The target is a HEPN domain-containing protein from Ignatzschineria, and the sequence shown may be one domain of it: MSVSSADFLDLARRNLISSPREIECRNTISLAYYASYHAIKPHLSKNAPNTHSALIDYLCDENIHQDEKMKSSDLRALGLLLETMKKNRVYADYFLKKNIKERDARKSIISAEAFKAVLDELVEGRDDRSVDDQ

The starting binder is a nanobody, numbered sequentially along the chain shown: QVQLVESGGGLVQPGGSLRLSCAASGFTSSILLSYWVRQAPGKGPEWLSHMFSGGSSIKYTDSVKGRFTISRDNAKNTLYLQMNSLKPDDTAVYYCVALARRGFANLYWGQGTQVTVSS

Co-folded model of the target and the binder:
């Protein structure tokens, strides 16, 4: 593996270390989204879609997680967070006349960190389910 | 109108306690995920803790484990952060963040409340 989801988030954090220009803030928002997207994909069933919007729709749907090991409510929370981050990425990547502030980039970092924390807990809990059967 | 309002911040001595509240109003559906974030002077924002709507999944960042407790009162639509054994390093603006039903804007931030831990 040449890069990981963590590499995207690490670069996003580095962009903000010292007096970021608006372009670094925009790039941070984009990287934070892709960090989250790439983090969740390997943990989903083979039935999960491959494209960004289809994946988000899949995660947010109440009724189609029958093949997933994670709870539907948890997947919906991750999907909604990912949807919000995707909208912010579209804004950052495509709306060149809008003013993107450092605060907006830092909020995207926080969203990606919350996404990672939730996902890590769900993955760790899934690995520990055999203990609960005792 | 959808709104999150934090309260309960203030000045406290080291070792003291504060309870932050985040009152949610205007939400037409259940909040699915709530979390607390802080931003200290000169630092980037830090995720502290999260809770799913059912209270079944709660996690804390290492720096606050054992000192902070997240909780929720569903009848009041209010999220709490109980902060014990406060340290000067806990000085920050504290924000509540809520993730609600799918729509145009799913992620809502409060205005923040200042916590200052000093002698």
């Amino acid at each position: 593996m040449s890069v990981s989801s963590a590499d995207f988030l690490d670069l996003a954090r580095r962009n903000l270390i010292s007096s970021p220009r608006e372009i670094e803030c925009r790039n941070t928002i984009s990287l934070a989204y892709y960090a989250s997207y790439h983090a969740i994909k390997p943990h989903l069933s083979k039935n999960a879609p491959n494209t960004h919007s289809a994946l988000i729709d899949y995660l947010c749907d109440e009724n189609i997680h029958q093949d997933e090991k994670m709870k539907s409510s948890d997947l919906r929370a991750l999907g909604l967070l990912l949807e919000t981050m995707k909208k912010n990425r579209v804004y950052a990547d495509y709306f060149l006349k809008k003013n993107i502030k450092e605060r907006d980039a830092r909020k995207s970092i926080i969203s990606a960190e919350a996404f990672k924390a939730v996902l890590d807990e769900l993955v760790e809990g899934r690995d520990d389910r055999s203990v609960d059967d005792q | 109108q959808v709104q999150l309002v934090e309260s309960g911040g203030g000045l406290v001595q080291p070792g003291g306690s504060l309870r932050l509240s985040c009152a949610a109003s205007g939400f037409t559906s259940s909040i699915l995920l709530s979390y607390w974030v802080r931003q200290a002077p000169g630092k980037g924002p830090e995720w502290l803790s999260h809770m799913f709507s059912g209270g079944s999944s709660i996690k804390y960042t290492d720096s606050v484990k054992g000192r902070f407790t997240i909780s929720r009162d569903n009848a009041k639509n209010t999220l709490y952060l109980q902060m014990n054994s406060l340290k000067p390093d806990d000085t920050a603006v504290y924000y509540c963040v809520a993730l609600a039903r799918r729509g145009f804007a799913n992620l809502y931030w409060g205005q923040g409340t200042q916590v200052t831990v000093s002698s």

The structures and the binding outcomes described here were all computed, not measured.

The first variant carried two swaps, Leu33→Ile in CDR1 and Ile58→Leu in CDR2. It ranked far lower than the parent, the starting design, which therefore stayed in place. In the parent, Leu33 packed against the target's Val118, while Ile58 had no lasting contact. The model could not place the variant with confidence, so its new contacts are unknown. Isoleucine is as greasy as leucine but branches closer to the backbone, and that change of shape may have suited the spot near Val118 poorly.

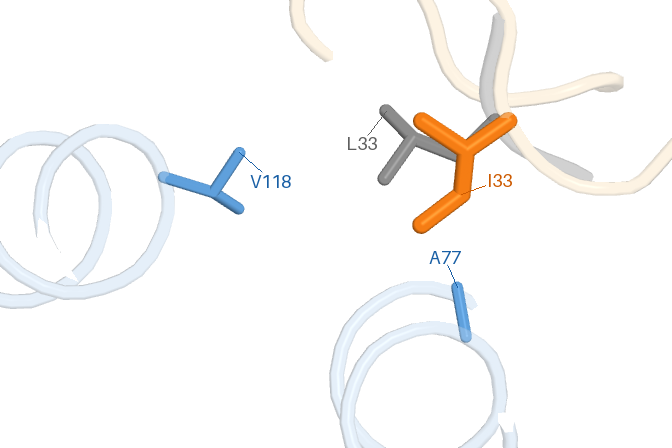
Close-up of Leu33→Ile near target residues Ala77 and Val118, with the old side chain in gray, the new one in orange and the target's residues in blue. Only one of the repeated predictions is pictured each time, with dashes for its possible hydrogen bonds; some don't hold up in repeat predictions, and the text doesn't count them.

Next came Phe52→Ile and Ser57→Asn in CDR2, together with Leu107→Phe in CDR3. The calculation disfavored this variant, and the parent was unchanged. Phe52 had lain against target residues Asp74, Ala77 and Val118, Ser57 had hydrogen-bonded to Glu121, and Leu107 had packed on Leu81 and Thr84. No reliable pose was available for the variant. Isoleucine is smaller than phenylalanine and may have filled the space by Ala77 and Val118 less well, but the three swaps cannot be separated.

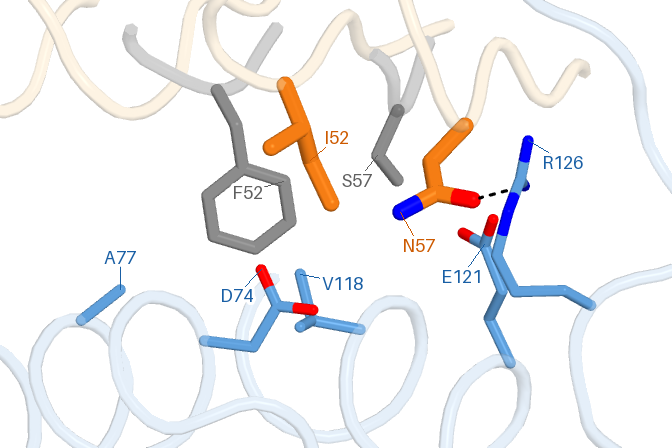
Close-up of Phe52→Ile and Ser57→Asn, with target residues Asp74, Ala77, Val118, Glu121 and Arg126.

The third variant combined Lys59→Ala in CDR2 with Leu99→Phe in CDR3. The modelled interface deteriorated badly, and the parent remained the starting design. Leu99 had sat among the target's Ala77, Leu80 and Leu81, whereas Lys59 had only grazed Ala117, Asp120 and Glu121. The variant's placement was uncertain. One plausible reason is that alanine gave up a positive charge beside two acidic target residues; the bulkier phenylalanine may also have mattered.

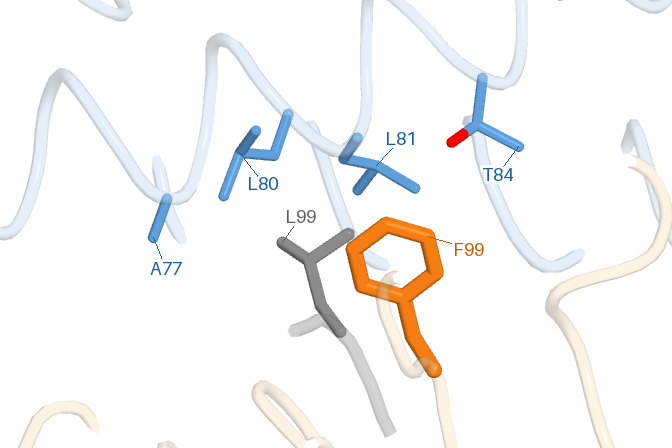
Close-up of Leu99→Phe, with target residues Ala77, Leu80, Leu81 and Thr84.

Two CDR2 swaps followed, Gly54→Ser and Ser56→Arg. This variant ranked far higher, so both swaps were carried forward into a new parent. Ser54, like the glycine before it, had no lasting contact. Position 56 moved from a glancing touch on the target's Lys71 to an equally light one on Glu121. The whole pose shifted too: Leu32 left Leu80 for Asp74 and Val118, and Leu33 added Ala114. Arginine's positive charge probably suited acidic Glu121 better than serine did, though so light a contact hardly accounts for so large a gain.

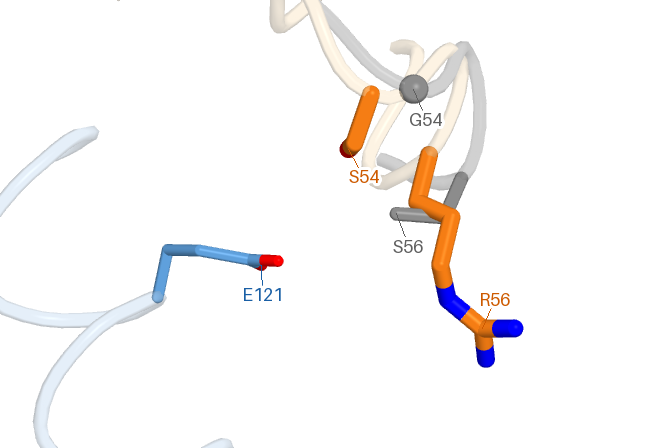
Close-up of Ser56→Arg and Gly54→Ser near target residue Glu121, with the old binder laid onto the new pose.

Against this new parent, the next variant swapped two leucines for arginines: Leu32→Arg in CDR1 and Leu99→Arg in CDR3. It was expected to hurt binding severely, and the parent stood. Leu32 had been packing on target residues Asp74 and Val118, and Leu99 on Leu81. The variant had no trustworthy pose. A likely cause is that charged arginine was a poor replacement for a greasy side chain beside Leu81, even though Asp74 might have welcomed a positive charge near position 32.

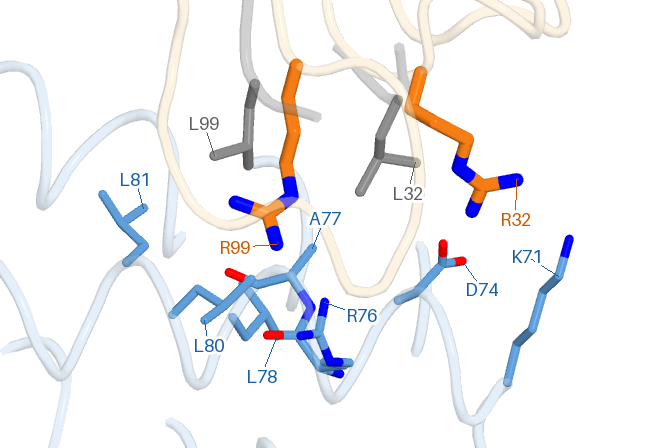
Close-up of Leu32→Arg and Leu99→Arg, the variant laid onto the parent's pose, with target residues Lys71, Asp74, Arg76, Ala77, Leu78, Leu80 and Leu81.

Three swaps were then made together: Leu32→Gly in CDR1, and Arg101→Pro and Arg102→Lys in CDR3. The variant ranked far worse, leaving the parent as it was. Arg101 had formed a salt bridge with the target's Asp74, packed on Ser73 and made a backbone hydrogen bond to Arg76, all despite having Lys71 close by. Pro101 held none of this, and Gly32 had no lasting contact. Lys102 did gain packing on Cys60 and Leu80. The loss of charge opposite Asp74 probably outweighed that gain.

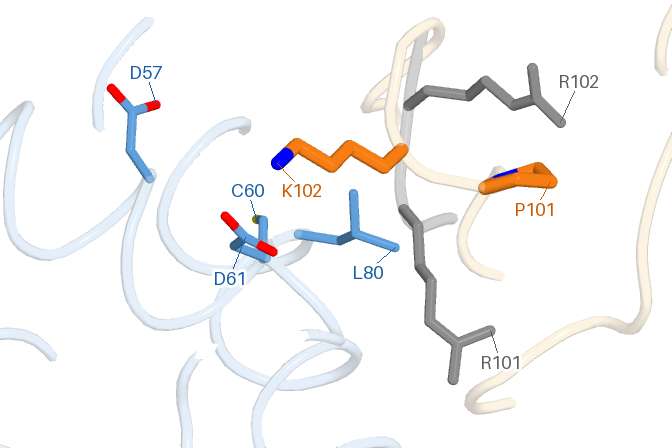
Close-up of Arg101→Pro and Arg102→Lys, the old binder laid onto the new pose, with target residues Asp57, Cys60, Asp61 and Leu80.

Leu32→Ala, Arg101→Ser and Leu107→Gly made up the next variant. The calculation strongly disfavored it, and again the parent was retained. Ala32 only brushed target residues Arg76, Ala77 and Leu80, where Leu32 had packed on Asp74 and Val118. Ser101 lost the salt bridge to Asp74, and Gly107 exchanged a slight touch on Ser111 for one on Thr84. All three side chains had become smaller, which probably left less for the target to hold, but their separate shares are unknown.

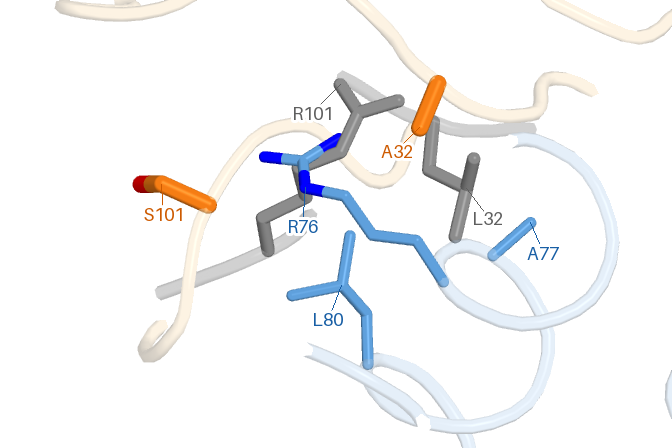
Close-up of Arg101→Ser and Leu32→Ala, the old binder laid onto the new pose, with target residues Arg76, Ala77 and Leu80.

Next, two CDR3 positions received aromatic side chains: Arg102→Trp and Asn106→Tyr. The modelled interface became much poorer, and the parent did not change. Asn106 had packed on the target's Leu80, and its side chain had hydrogen-bonded to the backbones of Ala77 and Leu81; Tyr106 had no steady contact at all. Trp102 merely skimmed Arg76, little different from the arginine before it. The much larger tyrosine probably could not fit where the small, polar asparagine had been.

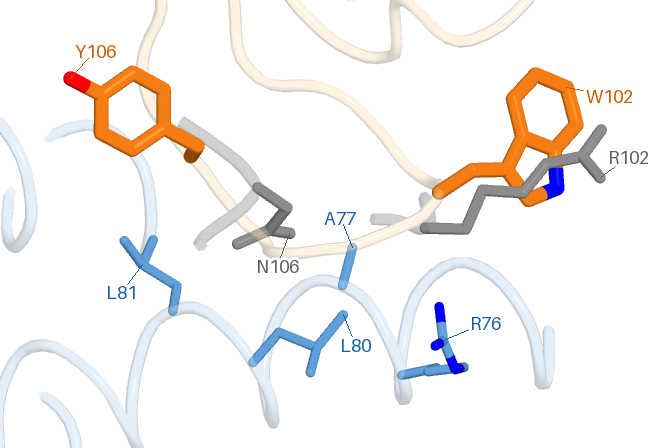
Close-up of Asn106→Tyr and Arg102→Trp, with target residues Arg76, Ala77, Leu80 and Leu81.

The following variant held three CDR3 swaps, Arg101→Gln, Gly103→Ile and Phe104→Asn. It ranked worse, so the parent stayed. Gln101 lightly touched the target's Arg76 but no longer paired with Asp74, as might be expected of a side chain that is polar but uncharged. Positions 103 and 104 had made only faint contacts before, and neither improved much. The pose shifted as well: His50 gained a hydrogen bond to Glu121, while Leu32 lost its packing on Asp74 and Val118.

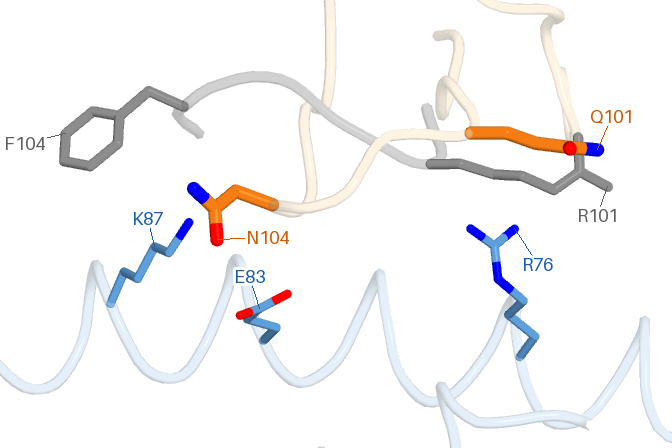
Close-up of Arg101→Gln and Phe104→Asn, the old binder laid onto the new pose, with target residues Arg76, Glu83 and Lys87.

Leu33→Met in CDR1 was then combined with Arg101→Asn and Arg102→Leu in CDR3. This variant fell far below the parent, which was kept. Met33 still packed on the target's Val118 but lost Ala114. Asn101 only grazed Arg76 and Leu80, and Leu102 found no lasting partner. Here too, the missing positive charge at position 101, and with it the salt bridge to Asp74, offers a likely reason, though the other two swaps may have contributed.

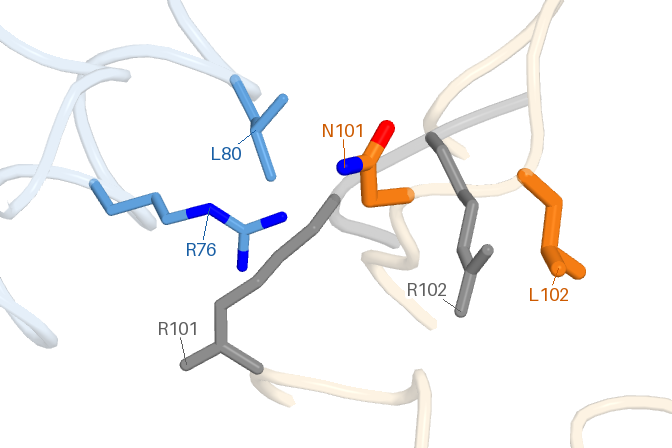
Close-up of Arg101→Asn and Arg102→Leu, the old binder laid onto the new pose, with target residues Arg76 and Leu80.

One swap in each CDR came next: Leu32→Asp, Ile58→Ser and Ala105→Gly. The calculation favored this variant, and all three swaps passed into the new parent. Asp32 formed a salt bridge with the target's Arg76 and packed on Ala77 and Leu80. Ser58 hydrogen-bonded to Glu121, where Ile58 had no steady contact; Gly105 had none either. The likeliest explanation is that a negative charge suited Arg76 and a small polar group suited Glu121, but the variant did not separate the two.

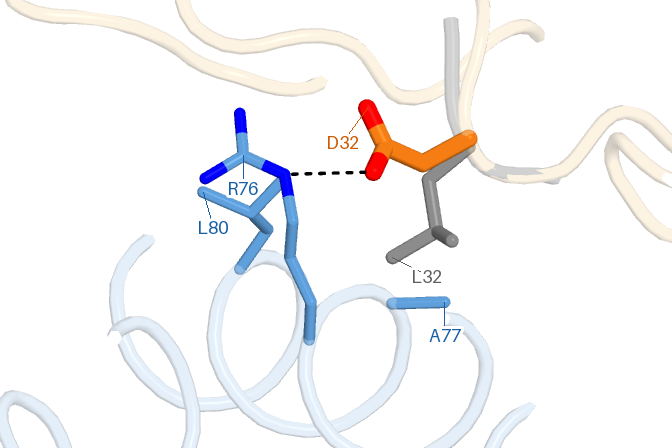
Close-up of Leu32→Asp, the old binder laid onto the new pose, with target residues Arg76, Ala77 and Leu80.

From that parent, the next variant took Leu33→Ile in CDR1 with Gly103→Arg and Asn106→Asp in CDR3. It ranked far lower and was not adopted. Ile33 still packed on the target's Val118, and Arg103 reached nothing steadily. Asn106 had hydrogen-bonded to Glu83, Thr84 and the backbone of Leu80. Asp106 instead made a salt bridge with Lys87 and a backbone hydrogen bond to Thr84. Its negative charge was probably unwelcome near Glu83, which could have offset the gain at Lys87.

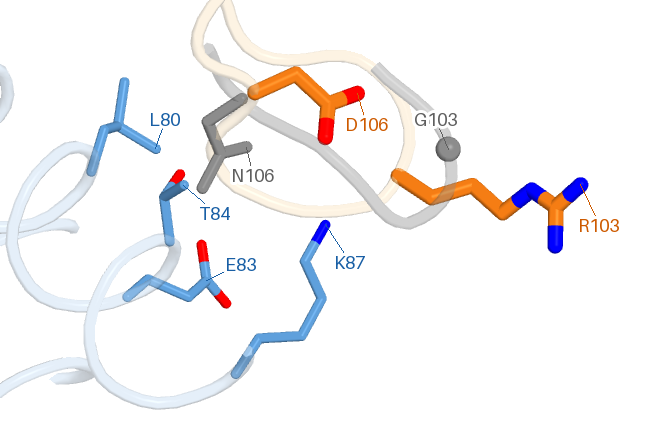
Close-up of Asn106→Asp and Gly103→Arg, with target residues Leu80, Glu83, Thr84 and Lys87.

Asp32→Ser and Leu33→Arg in CDR1 were joined by Leu99→Asn in CDR3. The modelled interface was far worse, and the parent held its place. Asp32 had paired with the target's Arg76, Leu33 had packed on Val118, and Leu99 had nestled against Ala77, Leu80 and Leu81. The variant's pose was too uncertain to read. It had placed polar or charged groups at two greasy contacts and removed the charge facing Arg76, any of which could plausibly have hurt.

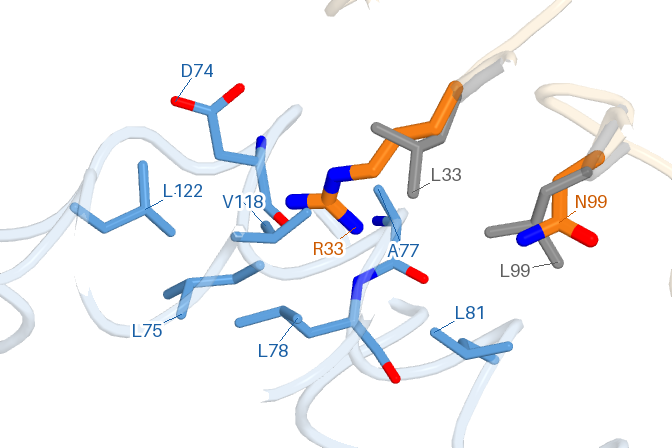
Close-up of Leu99→Asn and Leu33→Arg, the variant laid onto the parent's pose, with target residues Asp74, Leu75, Ala77, Leu78, Leu81, Val118 and Leu122.

The next variant paired Asp32→Leu in CDR1 with Ser54→Leu in CDR2. It was expected to hurt binding greatly, and the parent was unchanged. Leu32 still packed on the target's Arg76 and Ala77, but without a charge it could not form the salt bridge to Arg76, a probable part of the decline. Leu54 had no lasting contact. Elsewhere, Arg56 lost its salt bridge with Glu121 and Ser58 its hydrogen bond to the same residue, while Arg101 gained a salt bridge with Glu62.

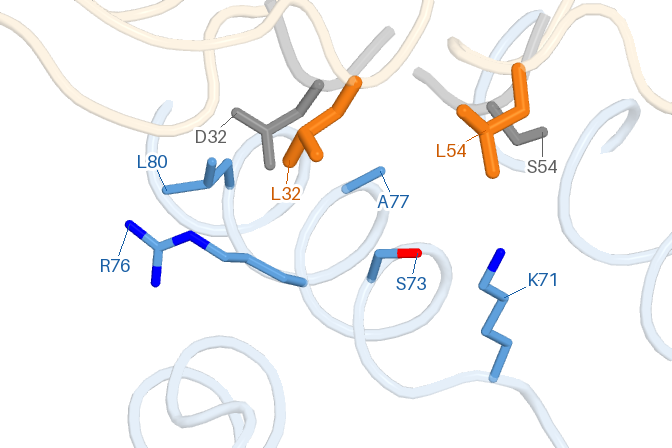
Close-up of Asp32→Leu and Ser54→Leu, with target residues Lys71, Ser73, Arg76, Ala77 and Leu80.

Then came Ser54→Arg and Ser58→Arg in CDR2 and Gly103→Asp in CDR3. The variant ranked worse than the parent, which remained. Arg58 kept only a backbone hydrogen bond to the target's Glu121, and no salt bridge appeared, even though the charges were opposite. Arg54 and Asp103 had no steady contacts. Lys59 traded its salt bridge with Glu124 for one with Asp120. Arginine's size may have prevented it from replacing the small serine at position 58, but the contacts do not settle the matter.

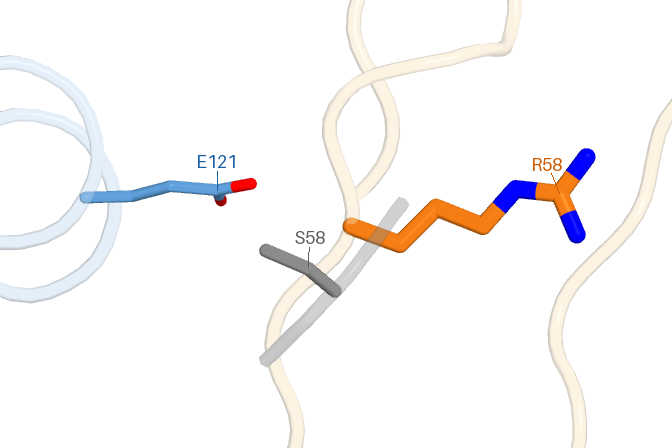
Close-up of Ser58→Arg near target residue Glu121.

Asp32→Gln and Tyr35→Asn in CDR1 were tried alongside Leu99→Phe in CDR3. The calculation disfavored the variant heavily, and the parent stayed put. Tyr35 had packed on the target's Ala114, Asp32 had paired with Arg76, and Leu99 had packed on Ala77, Leu80 and Leu81. No dependable pose showed what replaced these contacts. Glutamine is polar but uncharged, so the loss of the salt bridge to Arg76 is one likely cause among three possible ones.

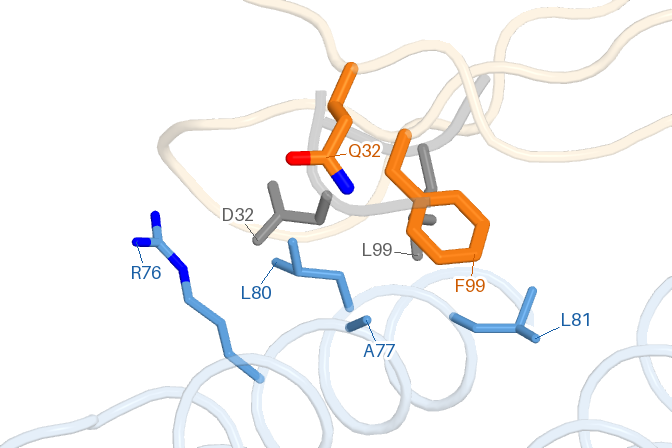
Close-up of Leu99→Phe and Asp32→Gln, with target residues Arg76, Ala77, Leu80 and Leu81.

Another variant brought together Phe52→Leu in CDR2 with Arg102→Glu and Leu107→Asp in CDR3. It ranked better than the parent, and its three swaps were adopted. Leu52 kept the packing on the target's Val118 but gave up Asp74, Glu121 and Leu122. Glu102 had no steady contact, just like Arg102, and Asp107 only brushed Thr84 and Ser111. Meanwhile Leu33 gained Leu81, Tyr35 gained Ile110, and Ser54 hydrogen-bonded to Asp74. Since the swapped positions themselves lost contacts, the contacts do not clearly explain the improvement.

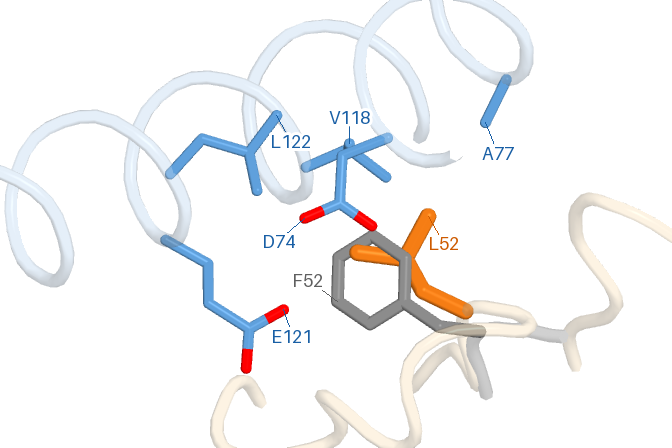
Close-up of Phe52→Leu, with target residues Asp74, Ala77, Val118, Glu121 and Leu122.

That variant was the best overall, and it was predicted to be far better than the starting design: QVQLVESGGGLVQPGGSLRLSCAASGFTSSIDLSYWVRQAPGKGPEWLSHMLSSGRSSKYTDSVKGRFTISRDNAKNTLYLQMNSLKPDDTAVYYCVALAREGFGNDYWGQGTQVTVSS

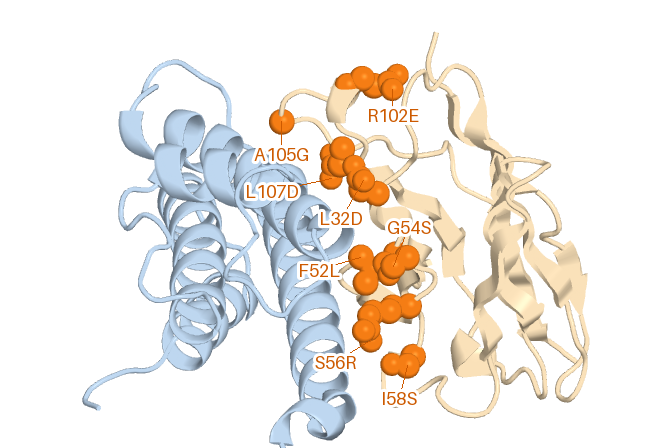
The whole final complex, with the target in pale blue, the binder in pale orange and the side chains that differ from the start as orange spheres.

Taken together, the predictions favored a binder with a greasy center and well-placed charges around it. Leu33 and Leu99 carried much of that center, against target Val118, Leu80 and Leu81. Every replacement tried at either position came in a variant that ranked far worse, including the conservative isoleucine and methionine at 33 and phenylalanine at 99. Tyr35 added packing on Ile110 and Ala114, and its one replacement, asparagine, also came in a much poorer variant. Position 52 tolerated leucine in a favored variant, but isoleucine appeared in a disfavored one.

At position 32 the predictions favored aspartate, which faced the target's Arg76; glycine, alanine, arginine, serine, leucine and glutamine all came in far poorer variants. The acidic target residues Asp74, Asp120, Glu121 and Glu124 appeared to want positive or small polar partners: Arg56, Lys59, Ser54, Ser57 and Ser58. More positive charge was not automatically better, since arginine at 54 and 58 came in a disfavored variant. In CDR3, asparagine looked preferable at 106 and arginine at 101, although Arg101 finally kept only packing on Cys60.

The changes to avoid, then, were reshaping the leucines at 33 and 99, removing the charge at 32, and placing bulk or negative charge at 106. Because every variant combined swaps, these remain predicted tendencies, not proven effects of single residues.